# Side-chain swaps in a minibinder against ParE2

The target was toxin ParE2 from Mycobacterium tuberculosis.

Target sequence: MTRRLRVHNGVEDDLFEAFSYYADAAPDQIDRLYNLFVDAVTKRIPQAPNAFAPLFKHYRHIYLRPFRYYVAYRTTDEAIDILAVRHGMENPNAVEAEISGRTFE

Starting binder sequence: MVSFEELVEIMLKIAEKSDDPEVIKREARKVLKSGGADENDIILVLLYLGVLIKMVKRRKRKKR

The predicted pose of the binder on its target:
Amino acid sequence: MTRRLRVHNGVEDDLFEAFSYYADAAPDQIDRLYNLFVDAVTKRIPQAPNAFAPLFKHYRHIYLRPFRYYVAYRTTDEAIDILAVRHGMENPNAVEAEISGRTFE
Amino acid sequence: MVSFEELVEIMLKIAEKSDDPEVIKREARKVLKSGGADENDIILVLLYLGVLIKMVKRRKRKKR
Repeated sequence: MTRRLRVHNGVEDDLFEAFSYYADAAPDQIDRLYNLFVDAVTKRIPQAPNAFAPLFKHYRHIYLRPFRYYVAYRTTDEAIDILAVRHGMENPNAVEAEISGRTFE
Repeated sequence: MVSFEELVEIMLKIAEKSDDPEVIKREARKVLKSGGADENDIILVLLYLGVLIKMVKRRKRKKR
């Protein structure tokens, strides 16, 4: 049975920031980044939800290689919750402080 | 999954009538549902569309 996808509303702005980074100099990378994001949330995470390293609390993260962005997520029996898309070079404590308040209720 | 070309066509037809992002997303959802897209795919297409709308608006501000 396929888990339902829930994407936190902050992910739209996360992706906007990431796409904006590429918009002038490398716009072809935007499609590649988004396709990797889709592949991660529709295939890689559902196939092995616990295979990727913990981030904080009950969230894990998967990198969108070769990009340095990662998807912060969790799974339940019924859902895959996509919390955030952030850059691996950001300060981990600052990222946690910013996104720890995101909820799926 | 809906192709990029199909999404662009949907967006262009809806954008002829409105440039409000929430209207565009709501109408795109109707088209995707009537076309038989499953809910997870709809969520991802609307996410991408929302980001693209923001990027188009960013470009317009920079040009001025």

All structures and outcomes were computed rather than measured in experiments.

## P21→K/M55→L

In the P21→K/M55→L mutant, the predicted interaction with the target was preserved. K21 formed a salt bridge to target E12, which proline could not. L55 kept methionine's contacts with target F16 and F19 and added S20. Extra contacts brought no clear advantage, so the starting design remained the incumbent, the best so far.

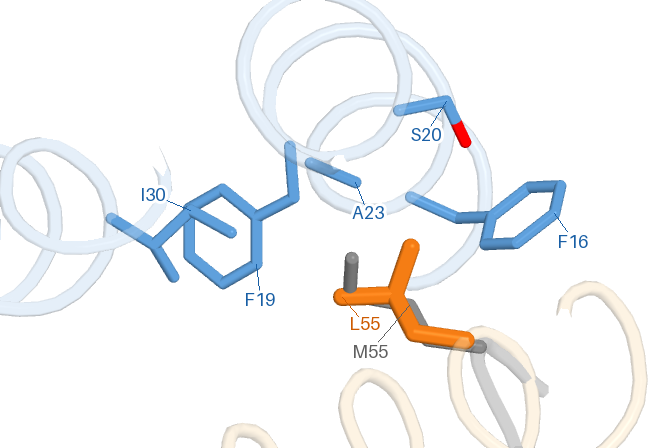
M55→L near target F16, F19 and S20, with the old side chain gray, the new one orange and target residues blue. Each close-up shows one of several predicted models, with close polar atoms joined by dashes; the text counts only contacts that most of the models share.

## M11→G/P21→K/K25→L

According to the model, M11→G/P21→K/K25→L likely enhanced binding, and it became the incumbent. The salt bridge to target E12 passed from binder K25 to K21, while L25 and position 11 had no lasting target contact. Binder L52 also gained target F19. Since K21 had appeared before without benefit, the other swaps probably contributed.

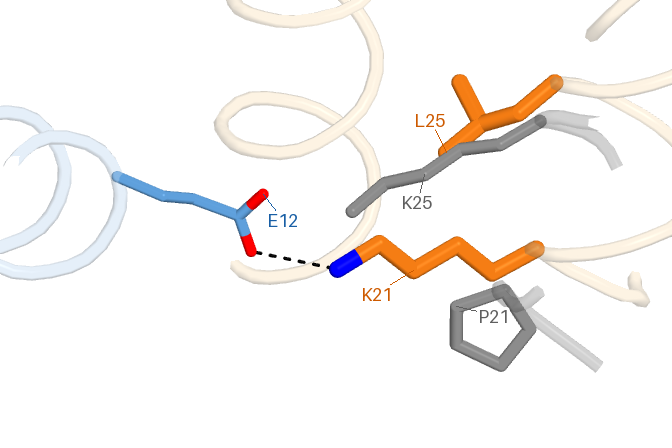
P21→K and K25→L beside target E12.

## N40→D/K54→R/R58→A

When introduced into the incumbent, N40→D/K54→R/R58→A had little effect on predicted binding and was not kept. D40 lost asparagine's hydrogen bonds to the target backbone at R3 and L5, and A58 lost one to target S20. R54 bridged to target E12 as well as D13, perhaps compensating.

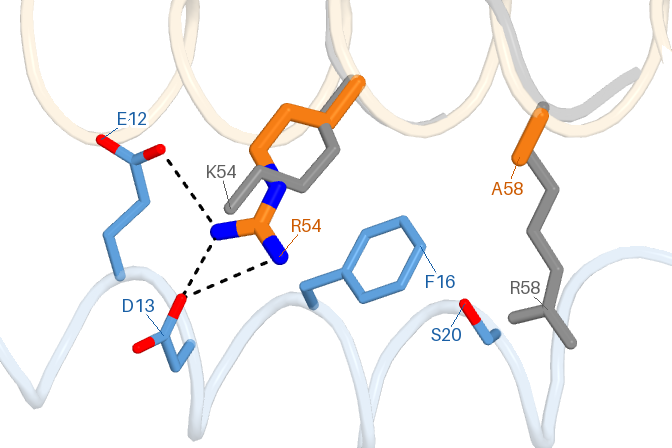
K54→R and R58→A with target E12, D13, F16 and S20.

## K21→R/L47→I/K54→T

With K21→R/L47→I/K54→T, the modelled interaction was weakened. Salt bridges from binder positions 21 and 54 to target E12 and D13 disappeared. L47 had rested against target E12, L15, Y34 and F37, whereas I47 met V7 and Y34. Isoleucine branches nearer the backbone and may have fitted less well, though the lost charge pairs could also explain the decline.

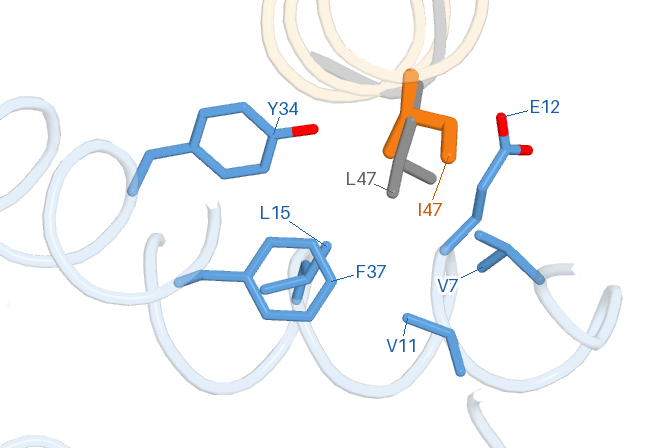
L47→I among target V7, E12, L15, Y34 and F37.

## F4→Y/K54→L/R58→W

The model suggested that F4→Y/K54→L/R58→W left binding about the same, so the incumbent stayed. Y4 retained target V38 but not Y34. L54 and W58 gave up polar bonds to target D13 and S20, yet both still touched F16, whose ring suits nonpolar neighbours.

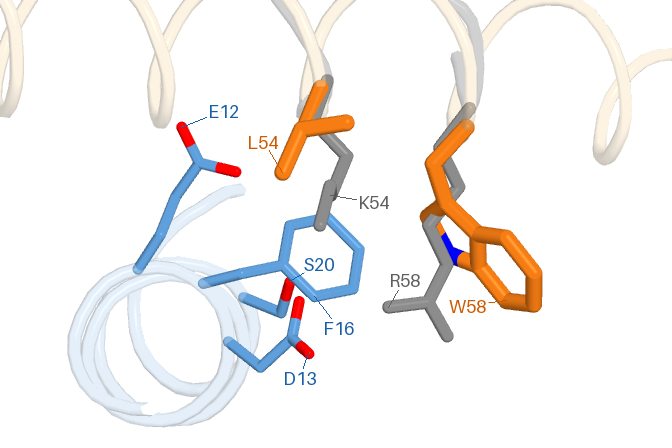
K54→L and R58→W with target E12, D13, F16 and S20.

## N40→V/Y48→I/V51→W

Introducing N40→V/Y48→I/V51→W severely impaired predicted binding, and the binder could not be placed reliably. The swaps removed side chains that had hydrogen-bonded to the target backbone and D31. V51 had nestled among target E12, L15, F16 and F19, where tryptophan was plausibly too bulky.

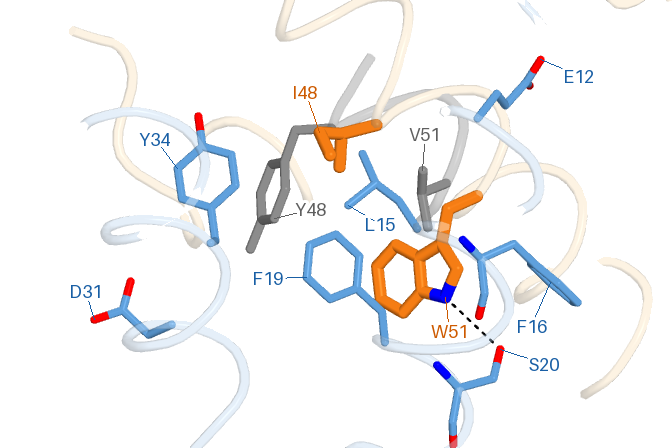
V51→W and Y48→I near target L15, F16, F19, D31 and Y34.

## K62→R/R64→Q

In the K62→R/R64→Q mutant, the computed interaction was slightly strengthened, making it the incumbent. K62 had only grazed target D24, and R62 had no persistent partner, nor did either residue at binder position 64. The contacts did not explain this small gain.

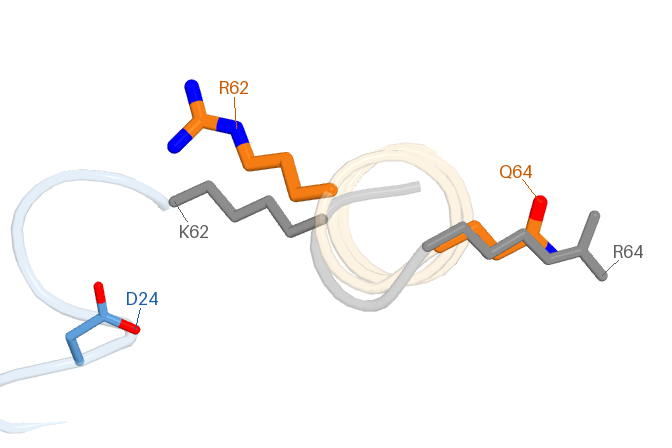
K62→R and R64→Q with target D24.

## K21→A/Y48→E/M55→F

By the model's account, K21→A/Y48→E/M55→F likely diminished binding greatly. A21 lost the bridge to target E12. Where Y48 had touched target F19 and hydrogen-bonded to D31, E48 set a negative charge beside that aspartate, probably repelling it. F55 extended its reach to target S20 and A23 without rescuing the mutant.

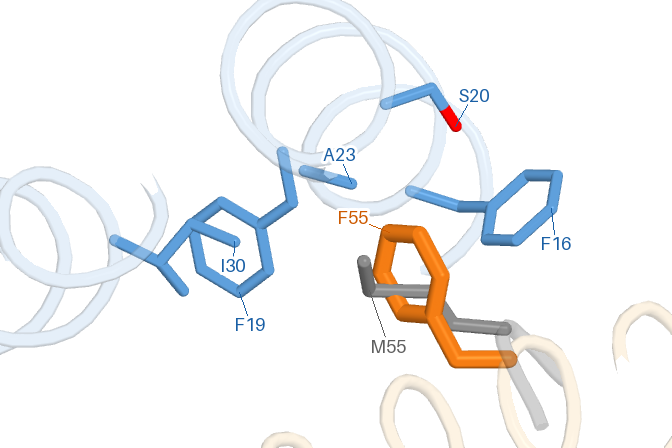
M55→F against target F16, F19, S20 and A23.

## L44→R/Y48→T/M55→L

Placed in the incumbent, L44→R/Y48→T/M55→L sharply impaired predicted binding, leaving no trustworthy bound arrangement. L44 had occupied a hydrophobic patch formed by target L5, F37, V38 and V41. Burying arginine's charge there would be costly, and T48 was probably too short to replace tyrosine's ring.

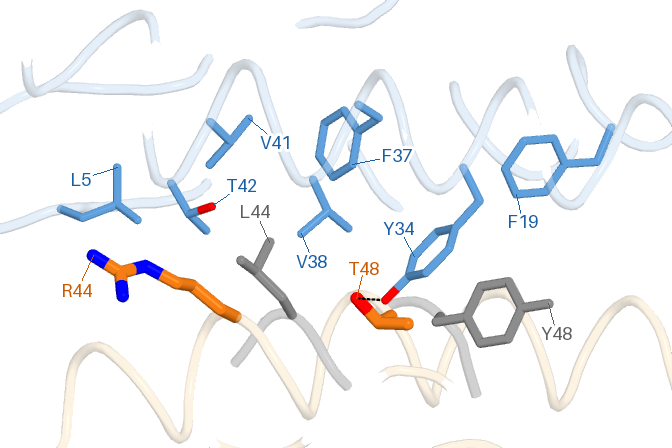
L44→R and Y48→T near target L5, F19, Y34, F37 and V41.

## L44→Y/M55→Y/R58→S

In the L44→Y/M55→Y/R58→S mutant, the modelled interaction was much weakened, and the binder's position became uncertain. Rigid tyrosines may have crowded the target patch around L5 and V41 or the surface at F16 and F19, previously covered by leucine and flexible methionine.

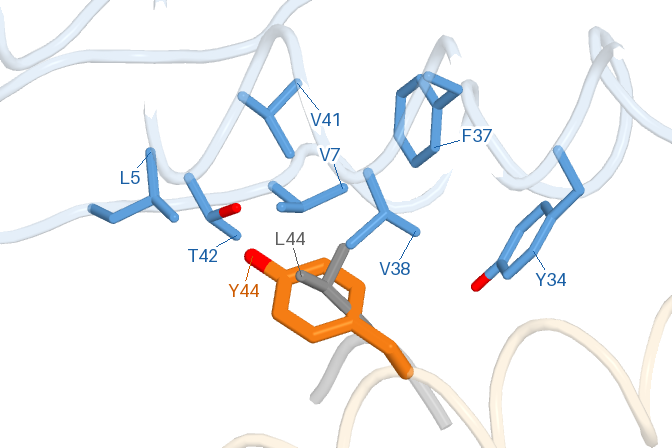
L44→Y among target L5, Y34, F37, V38 and V41.

## M1→G/V31→L

The model indicated that M1→G/V31→L likely reduced binding. Neither position engaged the target consistently before or after, although binder L44 lost touch with target V38. An indirect shift in the binder's helices was possible, but the cause remained unclear.

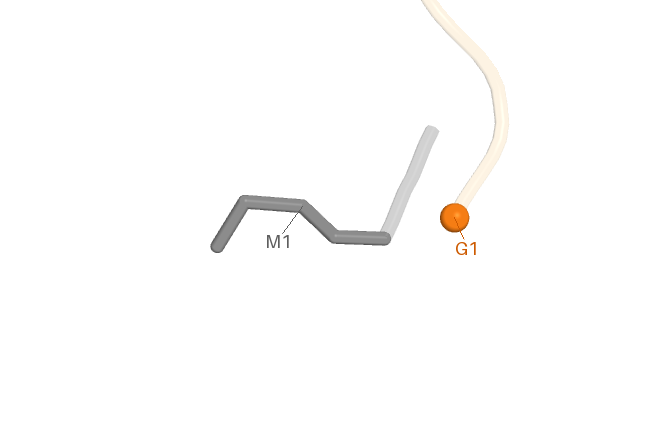
M1→G, with no target residue close enough to draw.

## F4→V/Y48→I/M55→L

Once introduced, F4→V/Y48→I/M55→L impaired predicted binding. The smaller V4 lost target Y34, while I48 kept Y34 but lost F19 and the hydrogen bond to D31. L55 added target S20 and A23, which apparently did not make up for removing the aromatic rings.

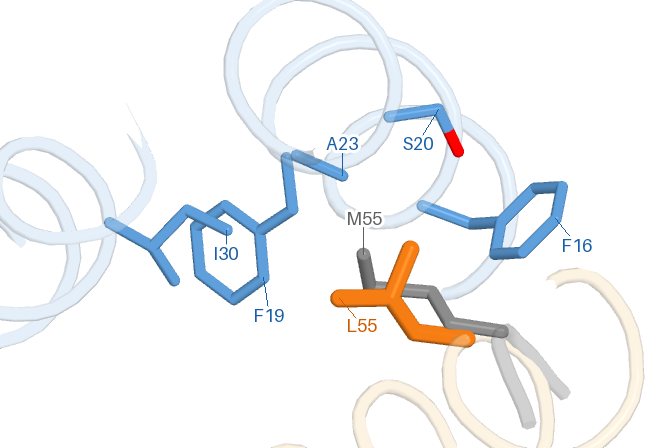
M55→L beside target F16, F19, S20 and A23.

## N40→F/V51→L/M55→Q

With N40→F/V51→L/M55→Q, the computed interaction was weakened. F40 spread to target T42 and I80 but could not make asparagine's hydrogen bonds to the target backbone. L51 added target Y34, and Q55 put a polar amide by target F16 and F19. Broader contact seemingly counted for less than matching chemistry.

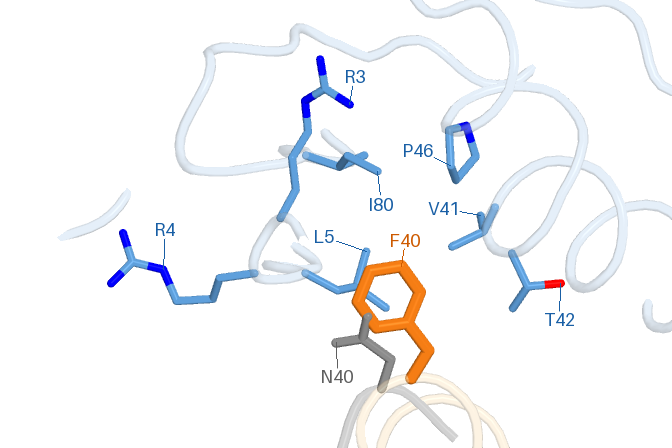
N40→F with target R3, R4, L5, T42 and I80.

## K21→P/L25→K/R62→K

Judging from the model, K21→P/L25→K/R62→K likely diminished binding. These swaps restored starting residues, returning the salt bridge with target E12 from binder position 21 to 25. Binder N40 lost target R4, and L44 lost target F37, suggesting that the K21/L25 pairing seated the binder better, though position 62 changed too.

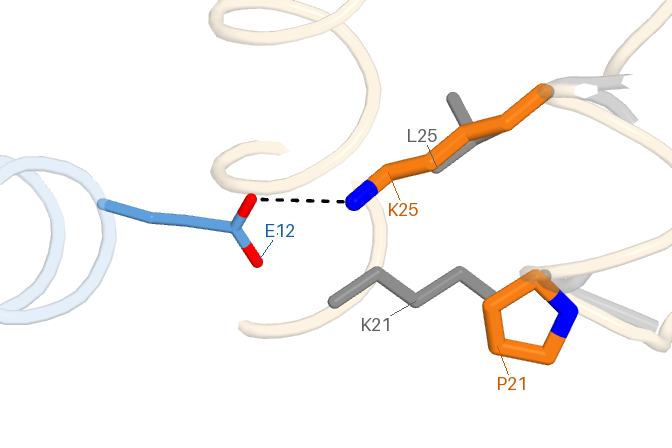
K21→P and L25→K beside target E12.

## L44→I/Y48→L/G50→T

Built into the incumbent, L44→I/Y48→L/G50→T impaired predicted binding. I44 gained target T42 but lost F37 and V38, while L48 lacked the hydroxyl to bond with target D31. T50 leaned on target E12, whose bridge to binder K21 vanished. Keeping positions 44 and 48 hydrophobic was not enough in this combination.

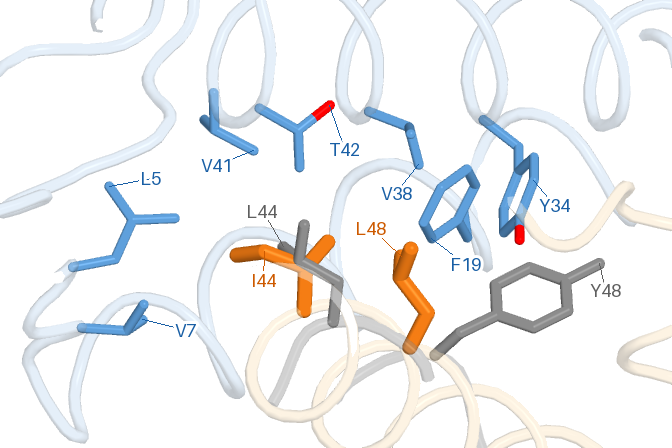
L44→I and Y48→L near target L5, F19, Y34, V38 and T42.

## F4→E/L47→R

In the F4→E/L47→R mutant, the predicted interaction was drastically weakened, and no dependable complex emerged. F4 had covered target Y34 and V38, and L47 had lain against target E12, L15, Y34 and F37. Charges probably suited this largely nonpolar surface poorly, even with that glutamate nearby.

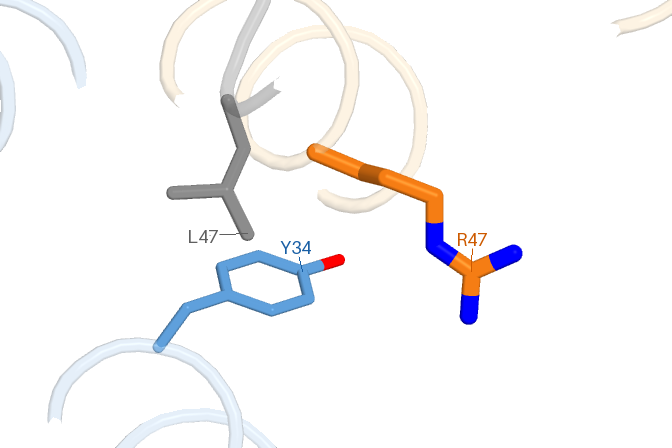
L47→R near target Y34, with the old binder laid onto the new pose.

## M55→L/R58→A/K63→A

According to the model, M55→L/R58→A/K63→A likely enhanced binding slightly, and it became the incumbent. L55 added target S20 and A23, A58 still met target F16, and position 63 stayed unengaged. Binder R59 and R62 gained salt bridges to target D24. L55 and A58 had each appeared in neutral mutants, so the benefit may have depended on the combination.

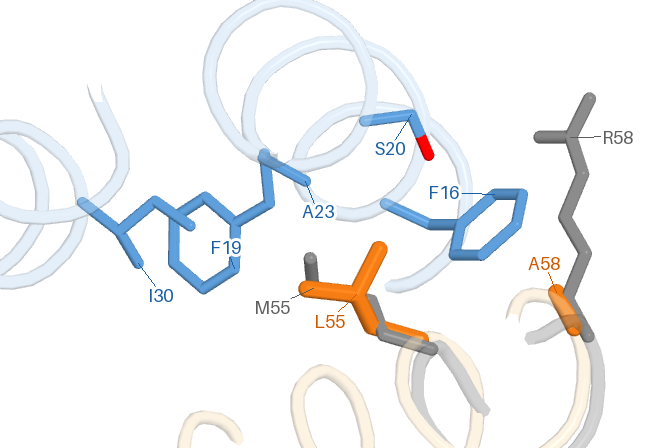
M55→L and R58→A with target F16, F19, S20 and A23.

## K21→P/L52→I/A58→R

Adding K21→P/L52→I/A58→R had little effect on predicted binding, and the incumbent stayed. P21 lost the bridge to target E12, but binder K54 formed one, possibly standing in. I52 kept target F19. R58 gained a hydrogen bond to target S20, while binder R59 lost target A23 and D24.

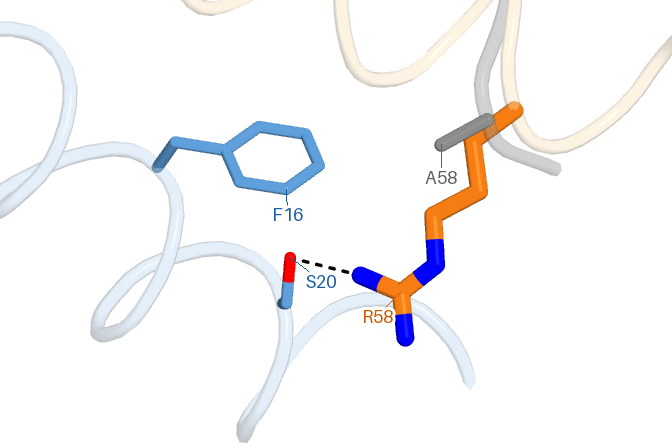
A58→R beside target F16 and S20.

## The final design

The best design carried M11→G/P21→K/K25→L/M55→L/R58→A/K62→R/K63→A/R64→Q. It was predicted to bind far better than the start, with a confidently modelled interface.

Final binder sequence: MVSFEELVEIGLKIAEKSDDKEVILREARKVLKSGGADENDIILVLLYLGVLIKLVKARKRRAQ

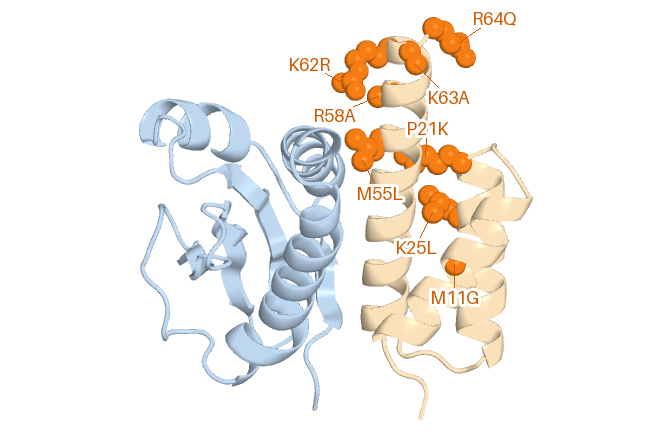
The whole final complex, with the target pale blue, the binder pale orange and side chains that differ from the start as orange spheres.

## What ParE2 wants from a binder

The predictions favored a closely fitted, nonpolar face on the binder's third helix: leucine at 44 for target L5, F37, V38 and V41, leucine at 47 for target L15 and Y34, tyrosine at 48 for target F19 and Y34, and compact valine at 51 for target L15, F16 and F19. Every mutant altering these positions fared worse, although no swap was tested alone. Binder F4 and L55 extended this face.

Around it, the favored design used N40 to hydrogen-bond with the target backbone, and positive side chains at 21, 54, 59 and 62 to meet target E12, D13 and D24. This rim was more forgiving, particularly binder positions 54 and 58. The predictions argued against charges in the nonpolar face, an acid beside target D31, bulky rings at binder positions 44 or 51, and giving up the tyrosine at 48.